# Nanobody designs against the nuclease-like protein of Helicobacter pullorum

Target sequence: MQRRIAVLHKEAIKRLEISSIIAIFAFIGYFFGDRITFLDKKMTAEVIKVYDGDTMTLQNGEDKLRVRFFGIDAPELKQEYGKESREHLLKMCPLGSKAELSIKETDKYNRLVAIINCNGYNLNKEQVAKGYAWAYTDYSFAYYTNQFNAKMKKLGLWEQDNPIEPKEWRRLQKK

Starting nanobody (both chains numbered sequentially): EVQLVESGGGVVQPGGSLRLSCVASRISFDYYARAWYRQTPGNQRDWLATIMDGDFTSYADSVKGRFTVSRDNAKNTVYLQMNSLRPEDTALYYCRDFDDDYWGQGTLVTVSS

Computed backbone of the complex, before any changes:
Amino acid sequence: MQRRIAVLHKEAIKRLEISSIIAIFAFIGYFFGDRITFLDKKMTAEVIKVYDGDTMTLQNGEDKLRVRFFGIDAPELKQEYGKESREHLLKMCPLGSKAELSIKETDKYNRLVAIINCNGYNLNKEQVAKGYAWAYTDYSFAYYTNQFNAKMKKLGLWEQDNPIEPKEWRRLQKK
Amino acid sequence: EVQLVESGGGVVQPGGSLRLSCVASRISFDYYARAWYRQTPGNQRDWLATIMDGDFTSYADSVKGRFTVSRDNAKNTVYLQMNSLRPEDTALYYCRDFDDDYWGQGTLVTVSS
Repeated sequence: MQRRIAVLHKEAIKRLEISSIIAIFAFIGYFFGDRITFLDKKMTAEVIKVYDGDTMTLQNGEDKLRVRFFGIDAPELKQEYGKESREHLLKMCPLGSKAELSIKETDKYNRLVAIINCNGYNLNKEQVAKGYAWAYTDYSFAYYTNQFNAKMKKLGLWEQDNPIEPKEWRRLQKK
Repeated sequence: EVQLVESGGGVVQPGGSLRLSCVASRISFDYYARAWYRQTPGNQRDWLATIMDGDFTSYADSVKGRFTVSRDNAKNTVYLQMNSLRPEDTALYYCRDFDDDYWGQGTLVTVSS
């Protein structure tokens, strides 16, 4: 499809701003943030606690780091497949393992939102690809294809007929 | 002060068995996970086995099928049953508690003819 080339005007050129460039990077971050990690702060830390399939505590020296996995939403521990989702992480990354974090941001609960690499695994990707977490598309499109493939292969939680998303499950618990 | 105390080390022949114990010096009603490590001179501590709440256990490949971790929560004790011992299992064995990152002083295991 060809579009007519718009006549560039001096005022139109002056409106090409840093804010427009920032918007382009935000778009790229939403769709490709799992693959573009060179701007992320990187660190290595030891896994000391795994609460569920998307939440850990790591330790770097004296500092304990609360970590939330970027772009995924795992079943709650008491939810169906919640125990299995946690155990899937622990098989790839046992307690005491050294993991590399690629930190995207700090959330309002002071958790590091990150991509976690451990023992040769991208844990975020593996959780979705093997059917132990949802791609969290409210936040990022990064793992959508991994989820689609896991659904088609009926892996893990997708062997259930109507798996309940963690967001919906949490709503139902409030009554 | 909270301390972990390992015991049960000693000298054993190849193919033999030992049972190590790890006892907290204070009563602890909640713990998340305990693990066994070993260390040879000049090397870092090597992870061997972990036992967690809900009885999830995991093992290093080097000890799978030979070592078994278990617990008695009433005694605040974690055990390491070591079978089919080999000379390369000779090491100082440590217990670790992950809640507050406590380590014991170690118990020596020597496997020799």

All structures and outcomes here were computed, and none came from a binding measurement.

## M52Q/D53E/F98Y

In the nanobody's CDR2, M52 lay against target L90 and L95, and D53 formed a salt bridge with target R86. In CDR3, F98 touched target I48, L95 and G96. The short version: likely worse binding than the starting design, which remained the reference. No reliable pose emerged. The longer glutamate may have misplaced the salt bridge, but no edit was isolated.

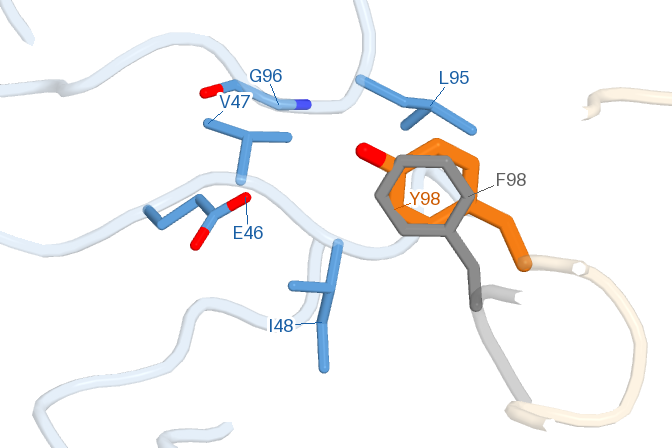
F98Y near target I48, L95 and G96, with the old side chain gray, the new one orange and target residues blue. Only one of the repeated predictions is pictured each time, with dashes for its possible hydrogen bonds; the description keeps to bonds found in a majority of the models.

## A33N/S58G/F98Y

A33 in CDR1 grazed target L95, S58 in CDR2 had no stable contact, and F98 touched target I48, L95 and G96. The predicted outcome was a gain in binding, making this the reference.

N33 settled against L95, and G58 brushed target P94. Y98 kept I48 and L95 and hydrogen-bonded to the G96 backbone, presumably through its added hydroxyl. Framework Y37 and W47 gained hydrogen bonds to target E46 and the L95 backbone, respectively, while nanobody Y32 lost its contacts with target K49, V50 and L95. The interface apparently shifted, with no single edit clearly responsible.

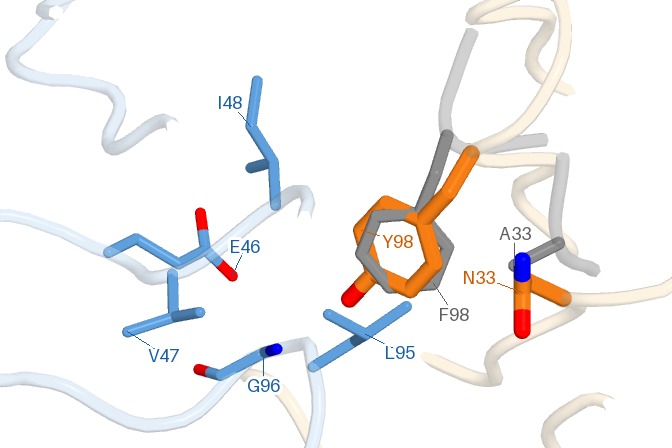
F98Y and A33N near target I48, L95 and G96.

## M52Q

M52 rested on target L90, P94 and L95. Note on M52Q: predicted binding went up, and this became the reference.

Q52 still touched L90 and P94 and added a hydrogen bond to the L95 backbone, although nanobody R96 lost its salt bridge with target E46. Glutamine probably suited this loop by combining a similar reach with an amide able to bond to exposed backbone. Both M52Q and F98Y had now helped or accompanied a gain, casting suspicion on D53E in the first design, albeit in a different background.

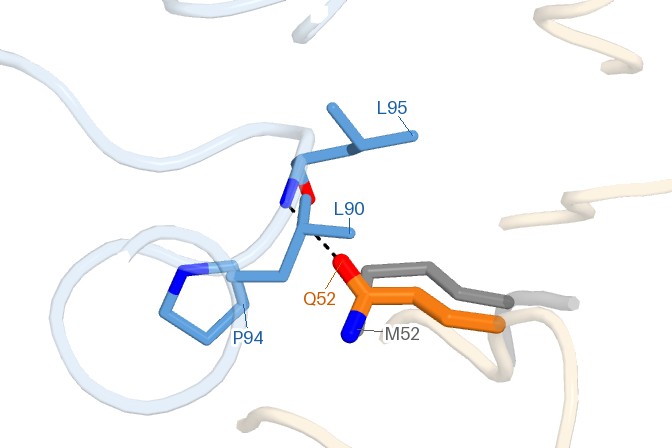
M52Q near target L90, P94 and L95.

## N33Y/F56Y/D101R

N33 touched target L95, F56 in CDR2 lay on the target helix at E87 and K91, and D101 in CDR3 paired with target K64. With these edits, the modelled binder gripped the target far worse. It could not be placed reliably. Arginine facing K64 may have replaced attraction with repulsion, and tyrosine may have crowded L95.

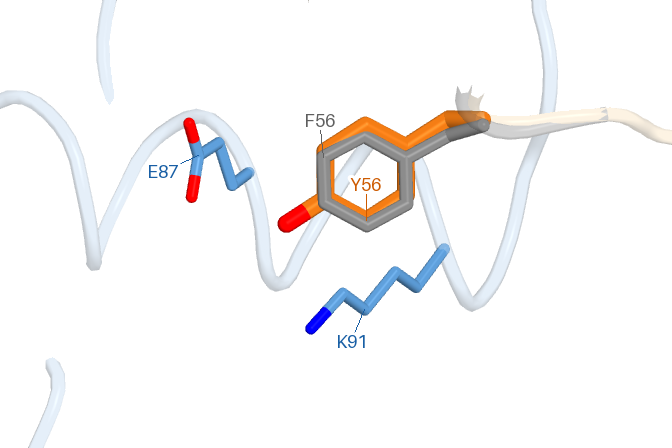
F56Y overlaid on the reference pose near target E87 and K91.

## N33R/Y98Q/D101S

N33 and Y98 both touched target L95, Y98 also reached target I48 and G96, and D101 paired with target K64. The short version: likely much worse binding. The pose was uncertain. Losing an aromatic ring and a salt bridge together offered a plausible explanation.

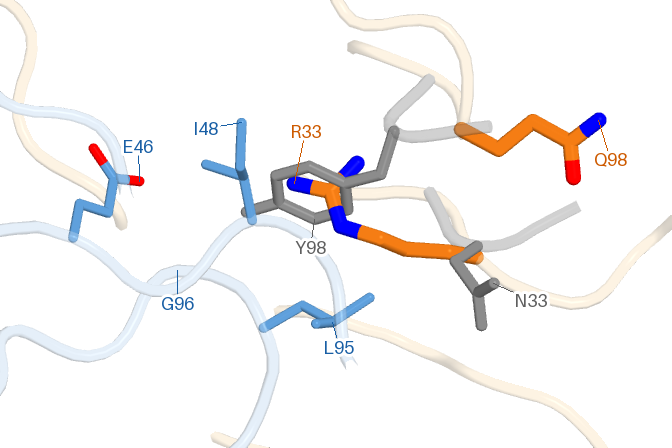
Y98Q and N33R overlaid on the reference pose near target I48, L95 and G96.

## Y98W

Y98 lay against target I48 and L95 and bonded to the G96 backbone. The computed outcome was a large loss of binding, with no dependable pose. This lone edit showed that aromatic character was not enough: the larger indole probably fitted poorly, and it lacked tyrosine's hydroxyl.

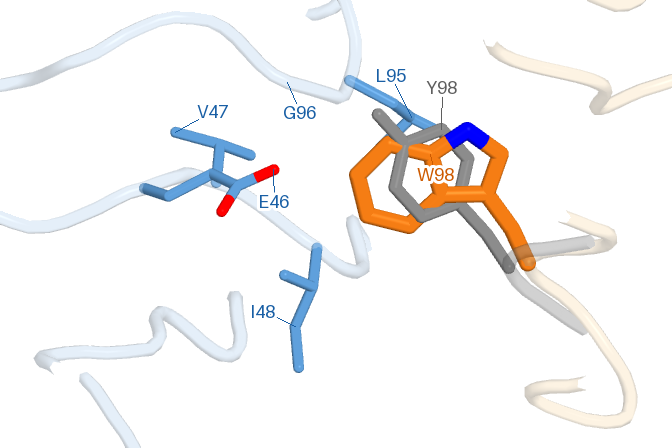
Y98W near target I48, L95 and G96.

## N33I/F56L/R96G

N33 touched target L95, F56 touched target E87 and K91, and R96 in CDR3 hydrogen-bonded to target Q59. Note on this trio: predicted binding fell steeply. No convincing complex formed in the model. Glycine could not keep the Q59 bond and may have loosened CDR3.

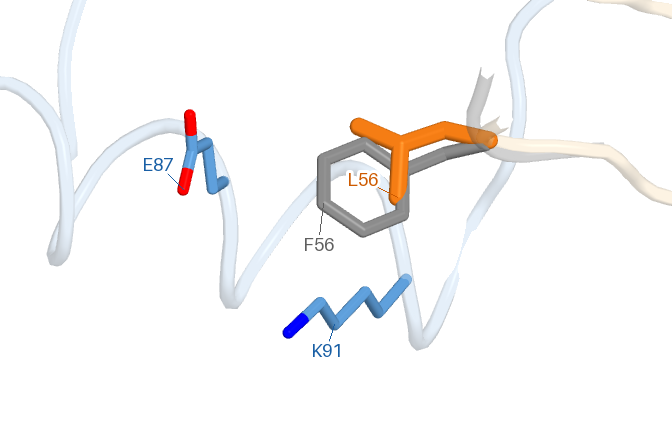
F56L overlaid on the reference pose near target E87 and K91.

## D53T/F56M/T57I

Within CDR2, D53 no longer had a lasting contact, T57 had none, and F56 touched target E87 and K91. With these edits, the binder was predicted to grip better, and it became the reference.

M56 reached target L90 as well as E87 and K91, and nanobody Q52 gained a hydrogen bond to the L90 backbone. Flexible methionine may have followed the helix surface better than a rigid ring. T53 and I57 made no persistent contacts but could have contributed by shaping the loop.

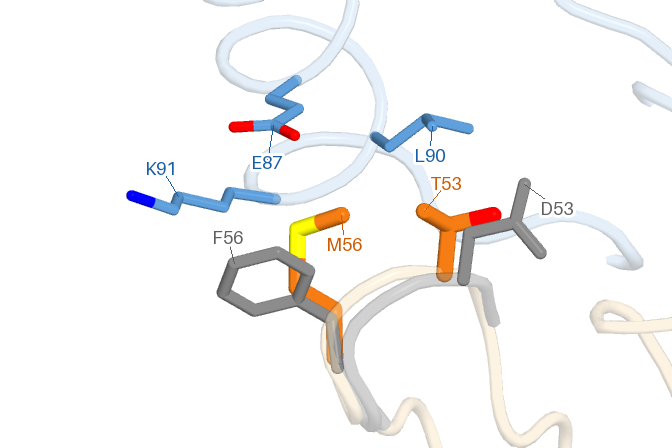
F56M and D53T near target E87, L90 and K91.

## R96S/Y98E/D101N

These CDR3 residues bonded to target Q59, the G96 backbone and K64, respectively. The short version: likely far weaker binding. The model found no trustworthy pose. Glutamate was probably a poor partner for hydrophobic target I48 and L95, and asparagine lacked the charge for a salt bridge.

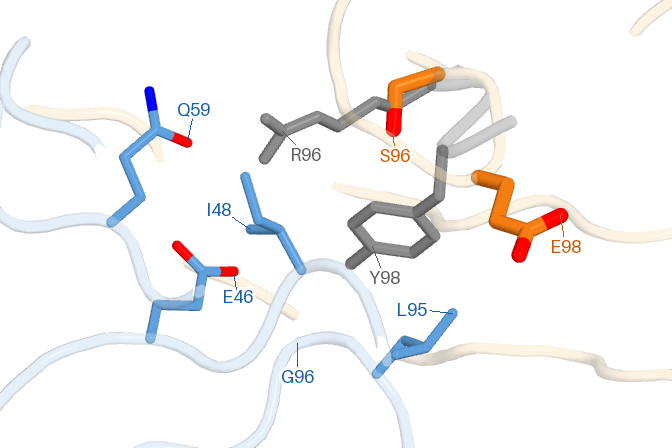
Y98E and R96S overlaid on the reference pose near target I48, Q59 and L95.

## R96L/Y98G/D101N

The same three residues held target Q59, the I48/L95/G96 patch and K64. The predicted outcome was a major loss of binding, with placement unresolved. Leucine's side chain could not bond to Q59, and glycine probably left the hydrophobic patch uncovered.

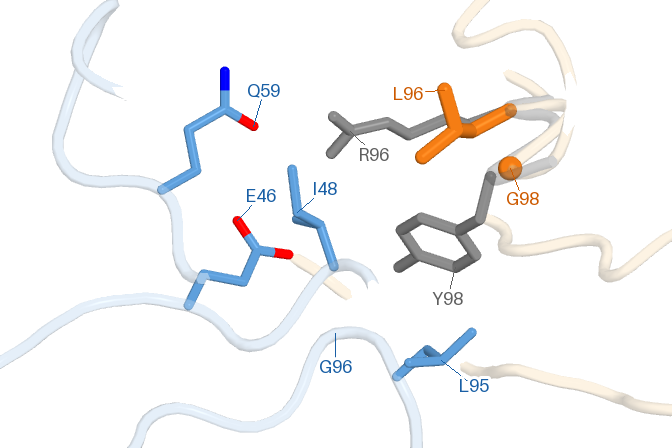
Y98G and R96L overlaid on the reference pose near target I48, Q59 and L95.

## G58N/R96Y/D101E

G58 skimmed target P94, R96 bonded to target Q59, and D101 paired with target K64. Note on these edits: computed binding dropped sharply. No pose was credible. Keeping the negative charge at 101 did not suffice here, perhaps because all three replacements altered shape or reach.

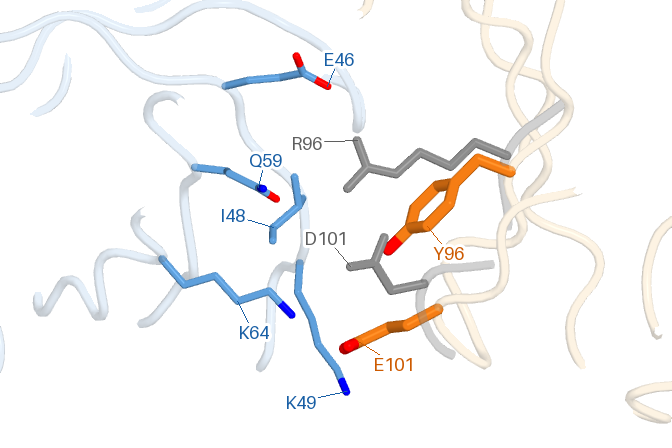
D101E and R96Y near target E46, Q59 and K64.

## M56K/R96Y/D101Y

M56 covered target E87, L90 and K91, while R96 and D101 held target Q59 and K64. With these edits, the expected grip was much worse. The binding arrangement was unclear. Lysine brought a like charge near K91, and tyrosine at 101 removed the salt bridge, either of which could have hurt.

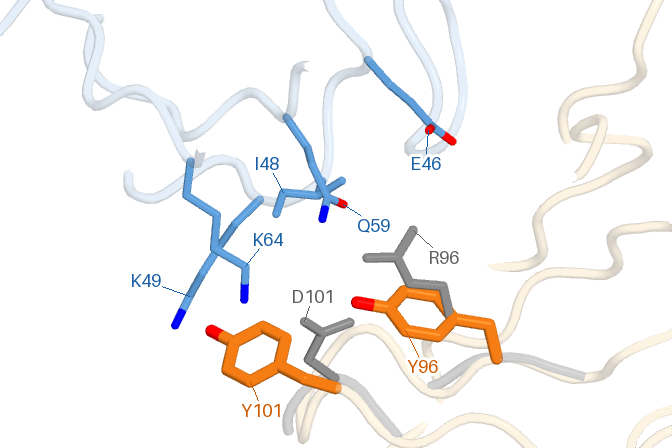
D101Y and R96Y overlaid on the reference pose near target Q59 and K64.

## T50F/R96T/Y98L

T50 in CDR2 touched target L95 and bonded to its backbone. R96 and Y98 bonded to target Q59 and G96. The short version: likely a much poorer binder, with no reliable placement. Phenylalanine and leucine lacked the hydroxyls that had probably anchored the target backbone.

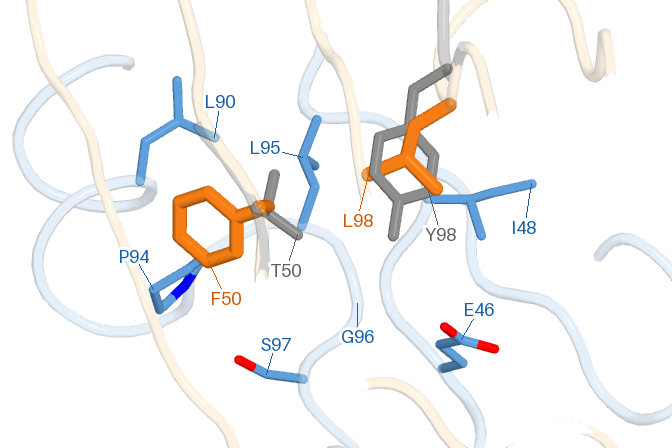
Y98L and T50F overlaid on the reference pose near target I48, L95 and G96.

## N33V/R96W/Y98M

N33 touched target L95, R96 bonded to target Q59, and Y98 met target I48, L95 and G96. The modelled outcome was a severe loss of binding. The pose remained undetermined, suggesting that hydrophobic side chains could not stand in for this set of polar groups.

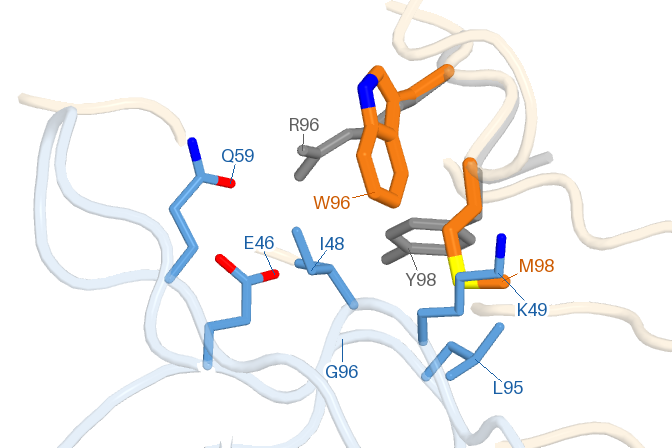
Y98M and R96W overlaid on the reference pose near target I48, Q59 and L95.

## Q52H/M56A/D101Y

Q52 bonded to the backbone of target L90 and L95, M56 lay along the target helix, and D101 paired with target K64. Note on this combination: predicted binding went far down. No secure pose was found. Histidine may have missed glutamine's two bonds, while alanine offered little helix coverage.

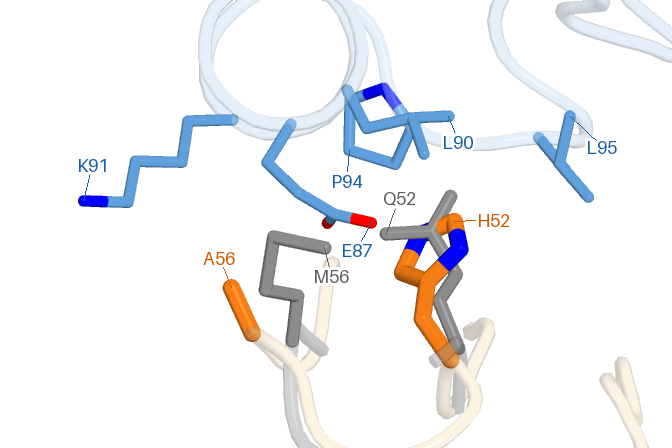
Q52H and M56A near target E87, L90, K91 and L95.

## F29S

F29 in CDR1 had no consistent target contact. With F29S, the binder was predicted to grip about the same, and the edit was not kept. S29 also made no stable contact, so this position probably lay outside the interface.

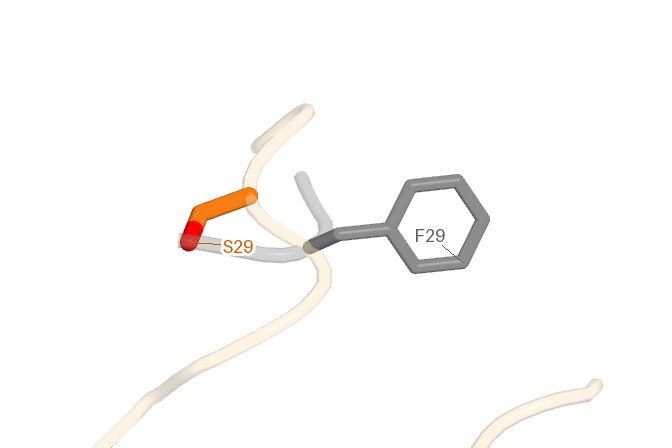
F29S, with no target residue close enough to draw.

## T50A

T50 touched target L95 and hydrogen-bonded to its backbone. The short version for T50A: likely much worse binding. The complex could no longer be modelled with confidence. Alanine removed just a hydroxyl and a methyl, suggesting that this small backbone anchor and its close fit mattered greatly.

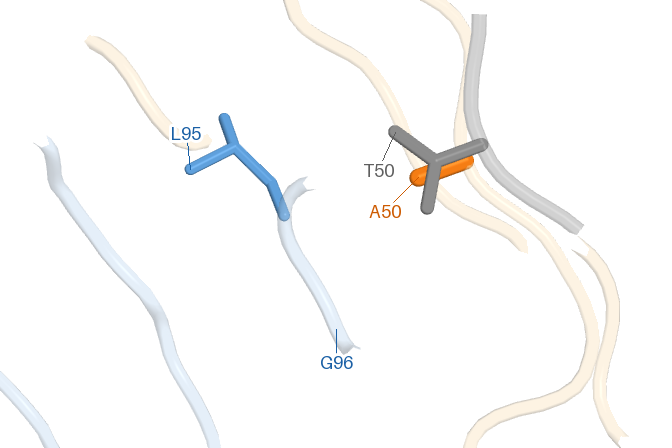
T50A near target L95 and G96.

## Q52T/Y98K/D101L

Q52 bonded to target L90 and L95, Y98 to target G96, and D101 to target K64. The predicted outcome was a large loss of binding, without a dependable pose. Threonine was probably too short to span both backbone sites, lysine brought charge to a hydrophobic patch, and leucine could not pair with K64.

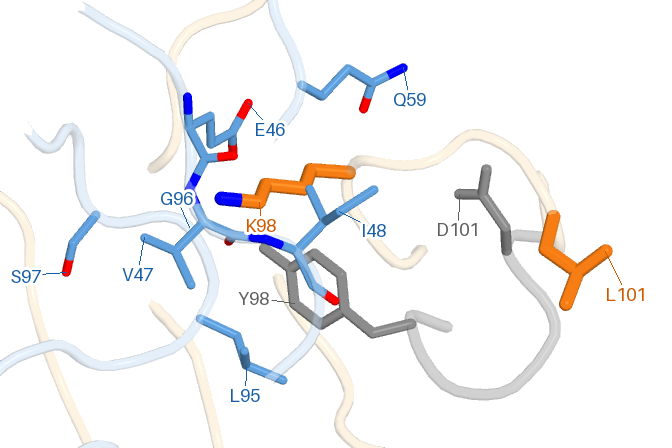
Y98K and D101L overlaid on the reference pose near target I48, Q59, L95 and G96.

## The final design and what the target favored

The best design carried A33N/M52Q/D53T/F56M/T57I/S58G/F98Y. It had a confidently modelled interface and was predicted to bind far better than the start.

Final sequence: EVQLVESGGGVVQPGGSLRLSCVASRISFDYYNRAWYRQTPGNQRDWLATIQTGDMIGYADSVKGRFTVSRDNAKNTVYLQMNSLRPEDTALYYCRDYDDDYWGQGTLVTVSS

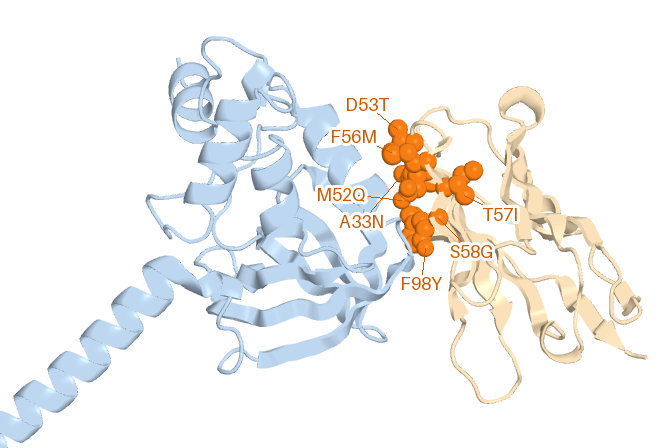
The final complex, with the target pale blue, the nanobody pale orange and the changed side chains as orange spheres.

The predictions favored surrounding the target's L95 loop with side chains that combined close contact with backbone hydrogen bonds: framework W47, threonine at 50, glutamine at 52 and tyrosine at 98. Single edits supported the last three most directly. Around these, N33 touched target L95, Y37 bonded to target E46, flexible M56 covered the target helix, R96 bonded to target Q59, and acidic D101 paired with target K64. Positions 33, 56, 96 and 101 changed only in combinations, so their individual requirements remained less certain.

The predictions argued against trimming T50 to alanine, enlarging Y98 to tryptophan, or replacing several contacting residues in CDR3 at once.